User: The target is a DUF930 domain-containing protein from the Rhizobium/Agrobacterium group.

Its sequence is: MQKPLSIALLTAFSVLSFSVPSYAIDANVIRQLNQLAPEERLEQRCDIEAMERIAKEQKGMKPDKVIAYAFGDPDVAKDSIKASGAVFRSGGEWYRLKYKCQVAPTTLGIRNFDYKVGDKVPESQWAKHYLYD

The starting binder is this nanobody: EVQLVESGGGVVQPGGSLRLSCAASGFTVSVASDYWYRQAAGIERELIASIFRSSNIYYADSVKGRFTISRDNSENTMYLQMNSLRAEDTGLYYCVKRFYTRGPGVIFITVWGQGTLVTVSS

Co-folded model of the target and the binder:
Amino acid sequence: MQKPLSIALLTAFSVLSFSVPSYAIDANVIRQLNQLAPEERLEQRCDIEAMERIAKEQKGMKPDKVIAYAFGDPDVAKDSIKASGAVFRSGGEWYRLKYKCQVAPTTLGIRNFDYKVGDKVPESQWAKHYLYD
Amino acid sequence: EVQLVESGGGVVQPGGSLRLSCAASGFTVSVASDYWYRQAAGIERELIASIFRSSNIYYADSVKGRFTISRDNSENTMYLQMNSLRAEDTGLYYCVKRFYTRGPGVIFITVWGQGTLVTVSS
């Protein structure tokens, strides 16, 4: 009775080859972020993640702007940010956004990112919250 | 098209004060972040102060408590008040603006001034 030991090992190795994408961002973006003050760097890194996650996971959404503070300032710690009053723009409309984000300070990799898309912001509220089209 | 011009640099004794100004032209309505950088001879550029969002201010530990960044939007001018100056504060001082954009591999556009020299010497 032979045991195809080699087949089990091959399947395990194929999984290890392609586990890079969730923390990798463009080197040019990293260089730009590293020019910013620490709190600004954290916010900008997390806003980029929000745009990428929403574009990937929310069908029909193509975010082109995130503002972490439109409906209130975020709660900021050394390497984490909780933006309960954020918004994003997609297709010329603004939407409420909440996110929590933790960043590895050395690599700017995302340690944790959770978000919730809220309601569309009525145009009658845009001026009050400094939103534009 | 945005251009930045620094002024107010010069020679001052230790313990003295200087006020740097940064006049902007080619103004846009886009929200931007404002910065002061400095560069001593043989050293990489150092971010020393910034304003982002409407009122969030950063200072490097090397200048905190001695330097104050401010801005007058009605005059399109940013300032750096430098007090209790030390020999190690000698260098070229640059004002900088960053404008946040959306695009592949680019998150902001940076505009640099030409620099103003500050010399602190006895």
């Amino acid at each position: 009775m032979q045991k195809p030991l080699s087949i089990a090992l091959l399947t395990a190795f194929s999984v290890l080859s392609f586990s890079v994408p969730s923390y990798a961002i463009d080197a040019n973006v990293i260089r730009q972020l590293n020019q910013l003050a620490p709190e600004e760097r954290l916010e900008q890194r997390c806003d980029i993640e929000a745009m990428e996650r929403i574009a990937k996971e929310q069908k029909g959404m193509k975010p082109d702007k995130v503002i972490a503070y439109a409906f209130g300032d975020p709660d900021v710690a050394k390497d984490s940010i909780k933006a309960s009053g954020a918004v994003f723009r997609s297709g010329g409309e603004w939407y409420r956004l909440k996110y929590k984000c933790q960043v590895a300070p050395t690599t700017l990799g995302i340690r944790n990112f959770d978000y919730k898309v809220g309601d569309k912001v009525p145009e009658s509220q845009w001026a009050k919250h400094y939103l534009y089209d | 098209e945005v251009q930045l011009v620094e002024s107010g640099g010069g020679v001052v004794q230790p313990g003295g004060s200087l006020r740097l100004s940064c006049a902007a032209s080619g103004f846009t309505v886009s929200v931007a972040s404002d910065y002061w950088y400095r560069q001593a001879a043989g050293i990489e550029r150092e971010l020393i102060a910034s304003i982002f969002r409407s009122s969030n201010i950063y200072y490097a530990d090397s200048v905190k408590g001695r330097f104050t960044i401010s801005r007058d939007n009605s005059e399109n001018t940013m300032y750096l008040q430098m007090n209790s100056l030390r020999a190690e504060d000698t260098g070229l001082y640059y004002c900088v603006k960053r404008f946040y954009t959306r695009g592949p591999g680019v998150i902001f556009i940076t505009v640099w001034g030409q620099g103003t020299l500050v010399t602190v010497s006895s």

What is the site like?

Model: It is largely helical, with acidic Glu39, Glu40 and Glu43 and nonpolar Leu33, Leu36 and Ile48, plus strand and loop residues such as Lys65 and Tyr69. Numbering runs sequentially along each chain, not by an antibody scheme. All structures and outcomes here are computed, with nothing measured in a lab.

User: The starting design is our first template. Should Arg53 to Ile with Arg98 to Gln go into affinity maturation?

Model: No; the pair is predicted to undermine binding severely. In the template, CDR2's Arg53 forms salt bridges with target Glu39 and Glu43 and rests against Tyr69 and Pro74, while CDR3's Arg98 hydrogen-bonds to target Gln35. Both positive charges go, and the variant cannot be placed reliably. Neither mutation can be blamed alone.

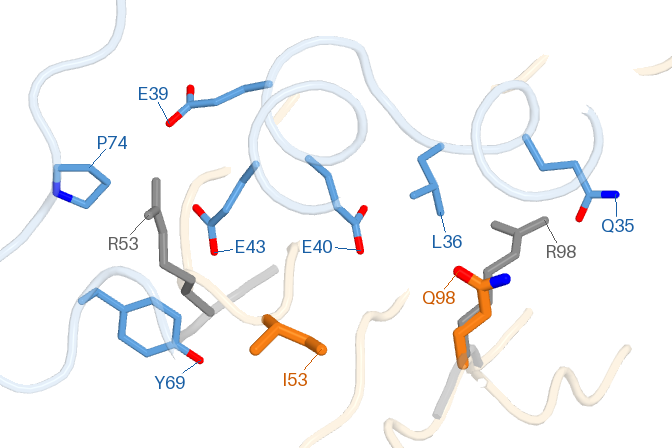
Arg53 to Ile and Arg98 to Gln laid onto the template's pose, with old side chains gray, new ones orange and target residues, including Gln35, Glu39 and Glu43, blue. These views use one predicted model apiece and draw its polar contacts as dashes; the text counts only contacts that most of the models share.

User: Is the Tyr100 to Ser variant a stronger binder?

Model: No, it is predicted to bind about as well, so the template stays. Tyr100 in CDR3 hydrogen-bonds to target Glu40 and leans on Gln44. Serine instead bonds through its backbone to target Lys65, and binder Asn56 gains a bond to target Glu39, perhaps offsetting the lost ring.

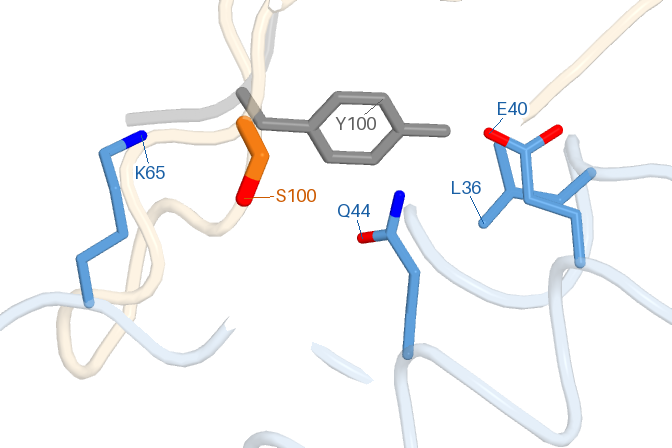
Tyr100 to Ser, with target Glu40, Gln44 and Lys65.

User: Does Ser30 to Pro bring about stronger binding than the template's?

Model: No; modelled binding roughly matches it, and the mutation is set aside. Ser30 in CDR1 has no stable partner, whereas proline meets target Tyr130. Other contacts appear, but binder Gly105 loses its backbone bond to target Asn28. New contacts need not add up to a gain.

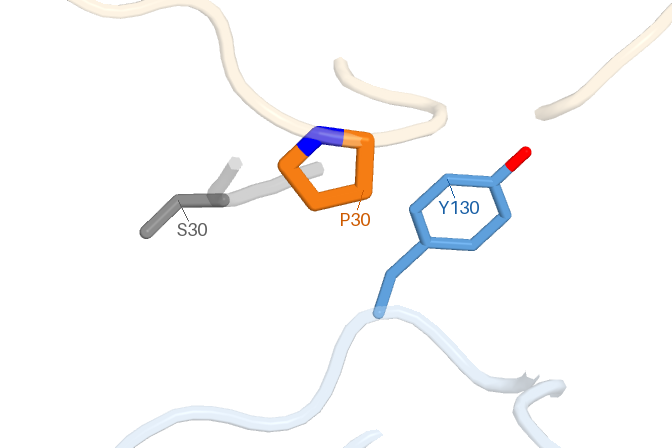
Ser30 to Pro near target Tyr130, with the old binder laid onto the new pose.

User: With Phe108 to His, would the binder hold the target more firmly?

Model: No, far less firmly, according to the prediction. Phe108 in CDR3 lies against target Gln32 and Leu36, its backbone bonded to Gln32. No dependable pose emerges with histidine, whose smaller, more polar ring may suit that surface poorly in this template.

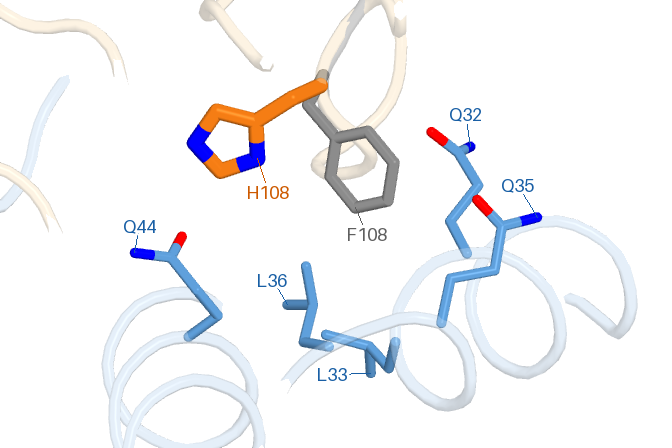
Phe108 to His laid onto the template's pose, with target Gln32, Leu33 and Leu36.

User: What is your verdict on Arg53 to Trp with Val106 to Leu: help, hindrance or neither?

Model: A major predicted hindrance, leaving the binding mode uncertain. Val106 in CDR3 only grazes target Val29 and Gln32, while tryptophan cannot reproduce arginine's salt bridges. That makes binder position 53 the likelier cause, though this round doesn't separate the two.

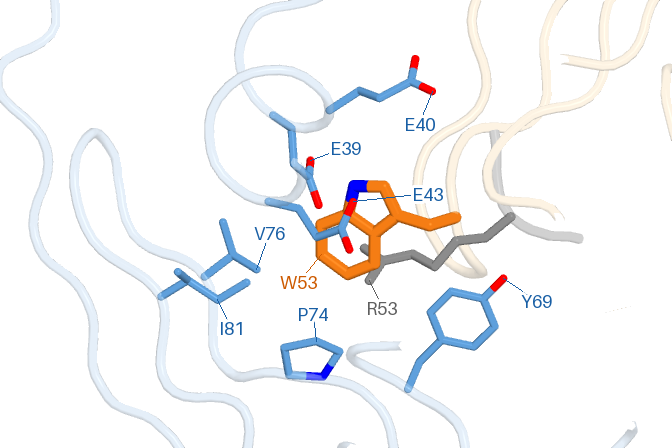
Arg53 to Trp, with target Glu39, Glu43 and Tyr69.

User: Does Arg53 to Leu alone cost us anything?

Model: Yes, much of the predicted binding is lost, along with any trustworthy pose. Leucine could offer nonpolar surface to target Tyr69 and Pro74, but no charge to Glu39 and Glu43. This isolates the binder's arginine and suggests that the acidic patch needs its charge and reach.

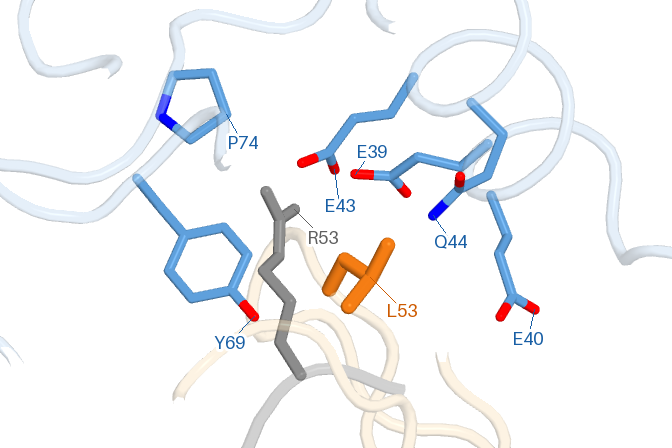
Arg53 to Leu, with target Glu39, Glu43, Tyr69 and Pro74.

User: Should the binder's Val29 to Phe and Tyr100 to His go forward together?

Model: Yes; they are predicted to boost binding, and this becomes the template. His100 trades tyrosine's hydrogen bond to target Glu40 for one to Gln44. Position 29 in CDR1 has no lasting contact before or after. Elsewhere, binder Tyr35 engages target Leu36 and the Ala37 backbone, and binder Arg53 adds a salt bridge to target Asp73. The interface may settle better, but the credit belongs to the pair.

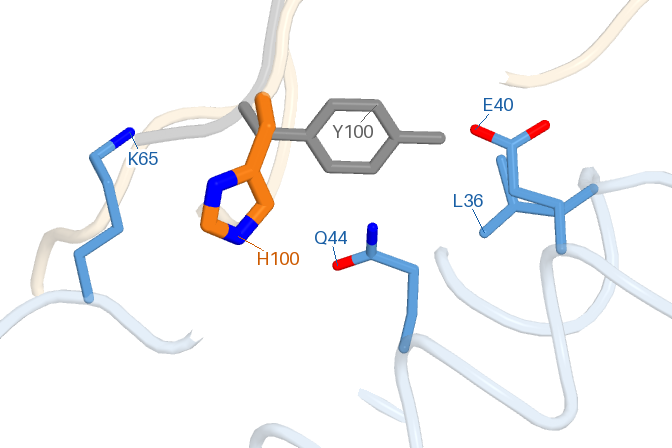
Tyr100 to His, with target Glu40, Gln44 and Lys65.

User: Does Thr101 to Gly make a stronger binder?

Model: Yes, stronger in the prediction, and it is carried forward. Thr101 in CDR3 has no consistent partner, and glycine only brushes target Lys65 and Tyr132. Its neighbours rearrange: binder His100 bonds to target Tyr69, and binder Arg98 and Ile107 meet target Leu36 and Gln44 respectively, while some contacts with target Gln35 go. Removing the side chain may give the loop room to fit.

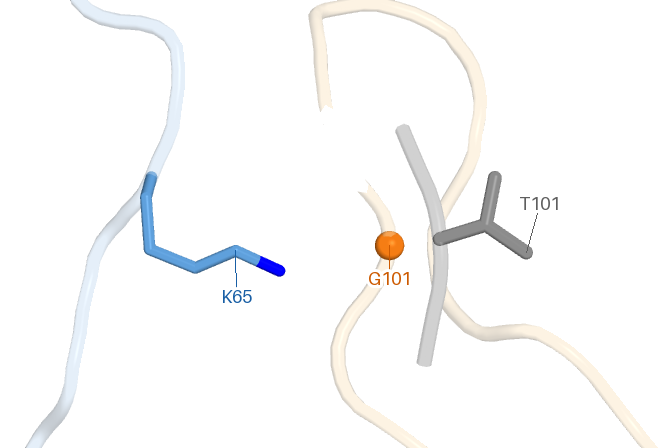
Thr101 to Gly, with target Lys65.

User: Does Gly101 to Thr with Pro104 to Gln strengthen binding over this new template?

Model: No, computed binding weakens. Pro104 in CDR3 had skimmed target Asp64, and neither new residue holds a contact. Binder Tyr35 also lets go of target Leu36 and Ala37. This fits the previous round's preference for glycine, although losing the rigid proline may contribute.

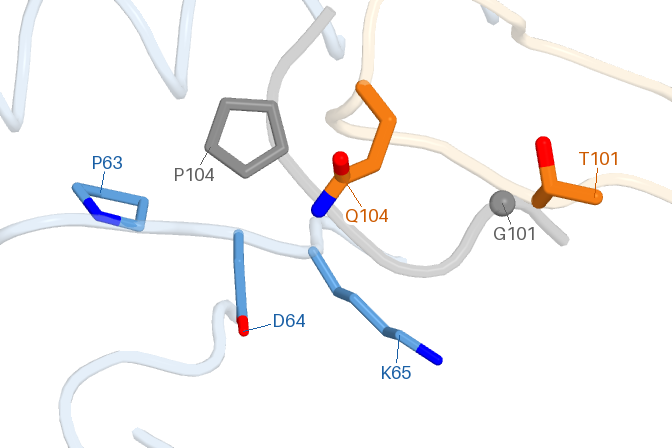
Gly101 to Thr and Pro104 to Gln, with target Pro63, Asp64 and Lys65.

User: Would Arg53 to Gly with His100 to Tyr give a firmer hold?

Model: No, a far looser one is expected. Glycine loses the salt bridges and scarcely reaches target Glu43 and Tyr69. The binder's tyrosine contacts target Leu36, Glu40 and Gln44 in place of histidine's Lys65 and Tyr69. The nanobody sits differently, and its Tyr35 loses target Leu36 and Ala37. New contacts with target Ile67 and Asp73 apparently cannot compensate.

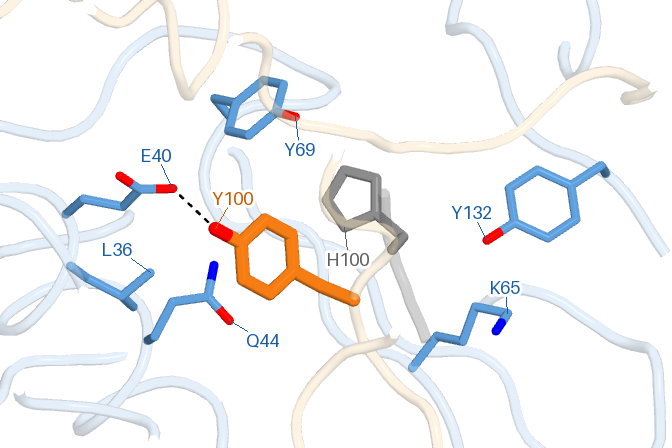
His100 to Tyr, with target Glu40, Gln44, Lys65 and Tyr69.

User: Is Tyr35 to Arg with Gly101 to Arg a help, a hindrance or neither?

Model: A large hindrance in the prediction, with no credible pose. Tyr35 in CDR1 covers target Leu36 and Ala37 and hydrogen-bonds to Glu40 and the Ala37 backbone. Arginine may replace that ring poorly, and at binder position 101 it would put bulk and like charge near target Lys65. Either mutation could be responsible.

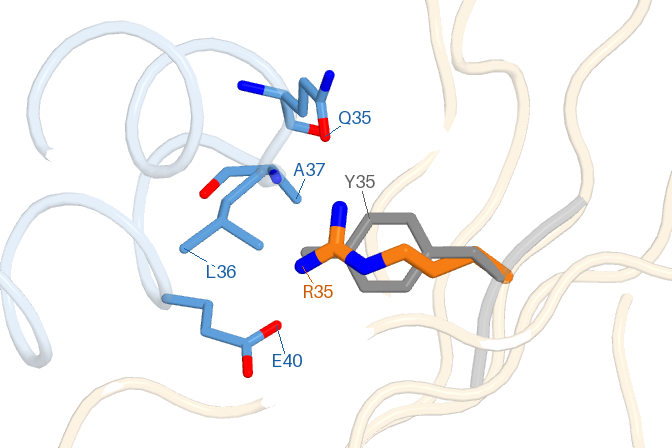
Tyr35 to Arg laid onto the template's pose, with target Leu36, Ala37 and Glu40.

User: Is there a cost to Gly101 to Tyr?

Model: Yes, predicted binding drops. Glycine's light touch on target Lys65 and Tyr132 gives way to a ring with no steady partner. Binder Tyr35 loses target Ala37, and binder Phe52 loses target Glu43, suggesting that bulk here disturbs the fit elsewhere.

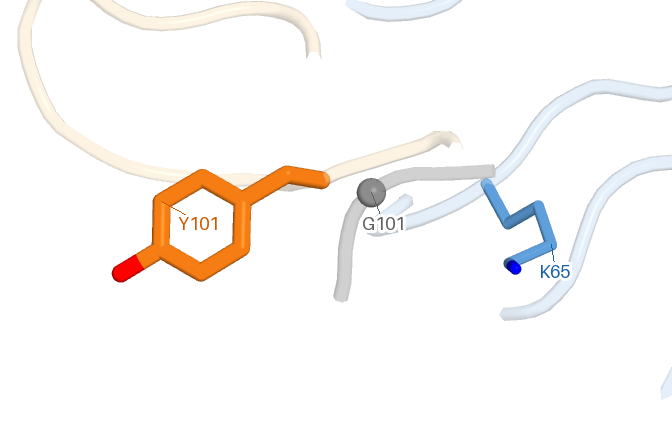
Gly101 to Tyr, with target Lys65.

User: Should Gly101 to Ala with Phe108 to Asn go into affinity maturation?

Model: Optional; predicted binding seems unaffected, and the template stays. Alanine just reaches target Lys65. Asparagine gives up phenylalanine's contact with target Leu36 for faint ones with Glu40 and Gln44, while binder Tyr35 settles against target Glu40. The contacts don't explain why asparagine is tolerated when histidine was so damaging, though both the template and position 101 differ.

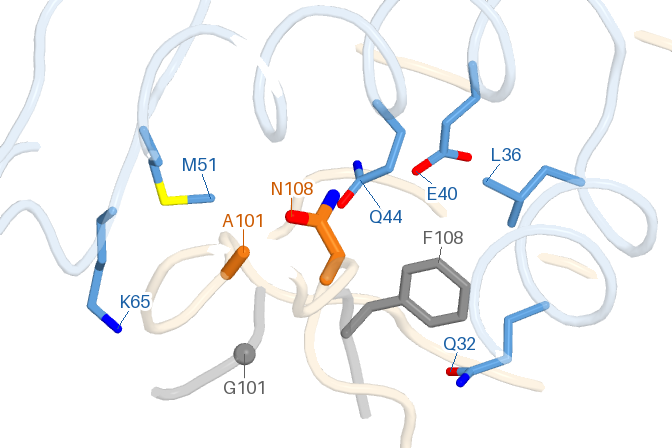
Phe108 to Asn and Gly101 to Ala, with target Leu36, Glu40, Gln44 and Lys65.

User: Is the His100 to Gln variant a stronger binder?

Model: No, it is modelled as weaker. Histidine lies along target Lys65 and hydrogen-bonds to Tyr69. Glutamine bonds only to Lys65, and binder Ile107 loses target Gln44. The compact ring may combine packing and hydrogen bonding better than a flexible amide.

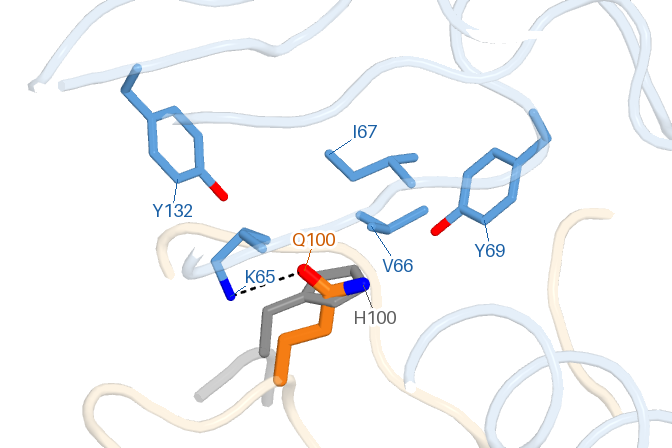
His100 to Gln, with target Lys65, Ile67 and Tyr69.

User: Does Arg53 to Trp with Phe108 to Gln bring about stronger binding?

Model: No, predicted binding weakens sharply, and the complex has no reliable arrangement. The pair removes the charge facing target Glu39 and Glu43 and the ring against target Leu36. Their shares are unknown, but every variant lacking binder Arg53 has fared much worse.

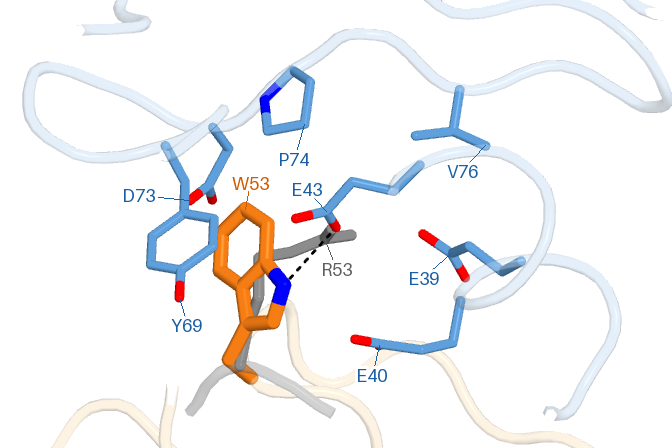
Arg53 to Trp, with target Glu39, Glu43, Asp73 and Pro74.

User: Would Ser30 to Pro make the current template hold on more firmly?

Model: Yes, more firmly by prediction, and it becomes the template. Serine only skims target Tyr132, whereas proline sits against it. Proline's nonpolar ring suits an aromatic neighbour and may also steady CDR1. The same mutation was neutral when it met target Tyr130, so its value seems to depend on the mutations adopted since.

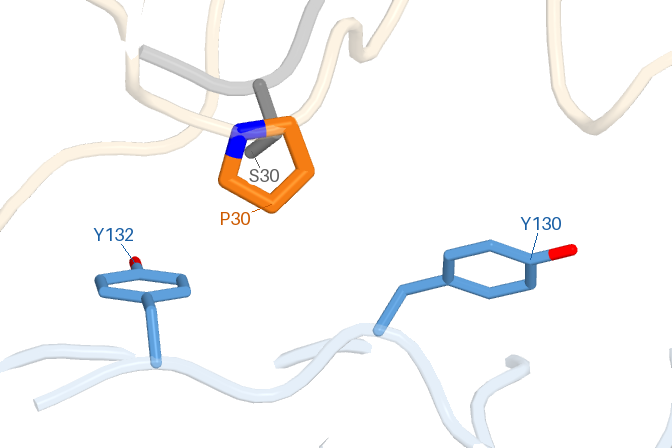
Ser30 to Pro, with target Tyr130 and Tyr132.

User: Does Ile107 to Thr cost us anything?

Model: Yes, computed binding falls, so isoleucine stays. This CDR3 residue nestles among target Val29, Gln32, Leu33, Gln44 and Ile48, its backbone bonded to Lys65. Threonine makes only glancing contact with target Gln44, Met51 and Lys65, and binder Arg98 and His100 lose hydrogen bonds. It is probably too small and polar for this largely hydrophobic patch.

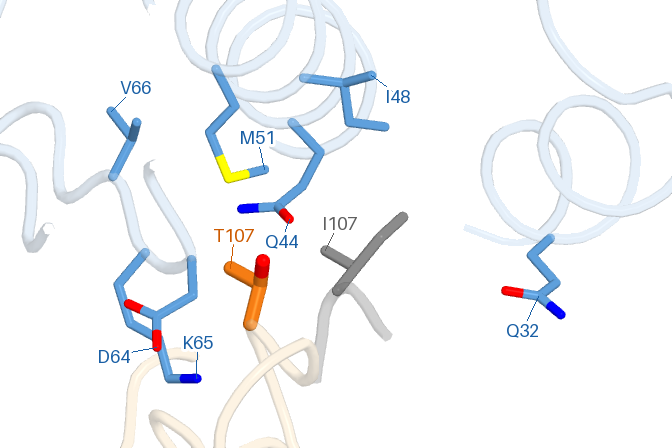
Ile107 to Thr, with target Gln32, Gln44, Ile48 and Lys65.

User: Which design is best overall?

Model: The one carrying Val29 to Phe, Ser30 to Pro, Tyr100 to His and Thr101 to Gly. It is predicted to bind far better than the start, with a confidently modelled interface in which all four new residues contact target Tyr132.

Its sequence is: EVQLVESGGGVVQPGGSLRLSCAASGFTFPVASDYWYRQAAGIERELIASIFRSSNIYYADSVKGRFTISRDNSENTMYLQMNSLRAEDTGLYYCVKRFHGRGPGVIFITVWGQGTLVTVSS

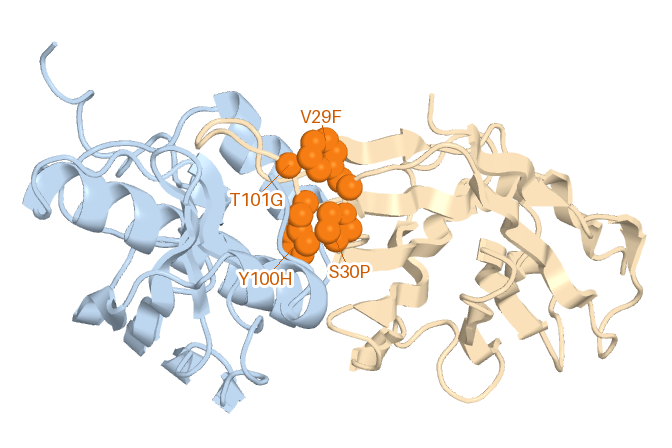
The whole final complex, with the target pale blue, the binder pale orange and side chains that differ from the start as orange spheres.

User: What does this target want from a binder?

Model: The predictions favor arginine at binder position 53, facing target Glu39 and Glu43, and a hydrophobic side chain like isoleucine at 107, against the target's helices. They favor histidine at 100, by target Lys65 and Tyr69, glycine at 101 and, with those and Phe29 in place, proline at 30 against target Tyr132. Binder Tyr35 also appears to matter, since its contacts with target Ala37 fade in several poorer variants, though neither it nor Phe29 is tested alone.

They argue against replacing Arg53, putting a small polar residue at 107 or adding bulk at 101, where alanine is tolerated in one pairing. Phenylalanine is the safer choice at 108, where tolerance for a polar replacement seems to depend on the residue and its surroundings.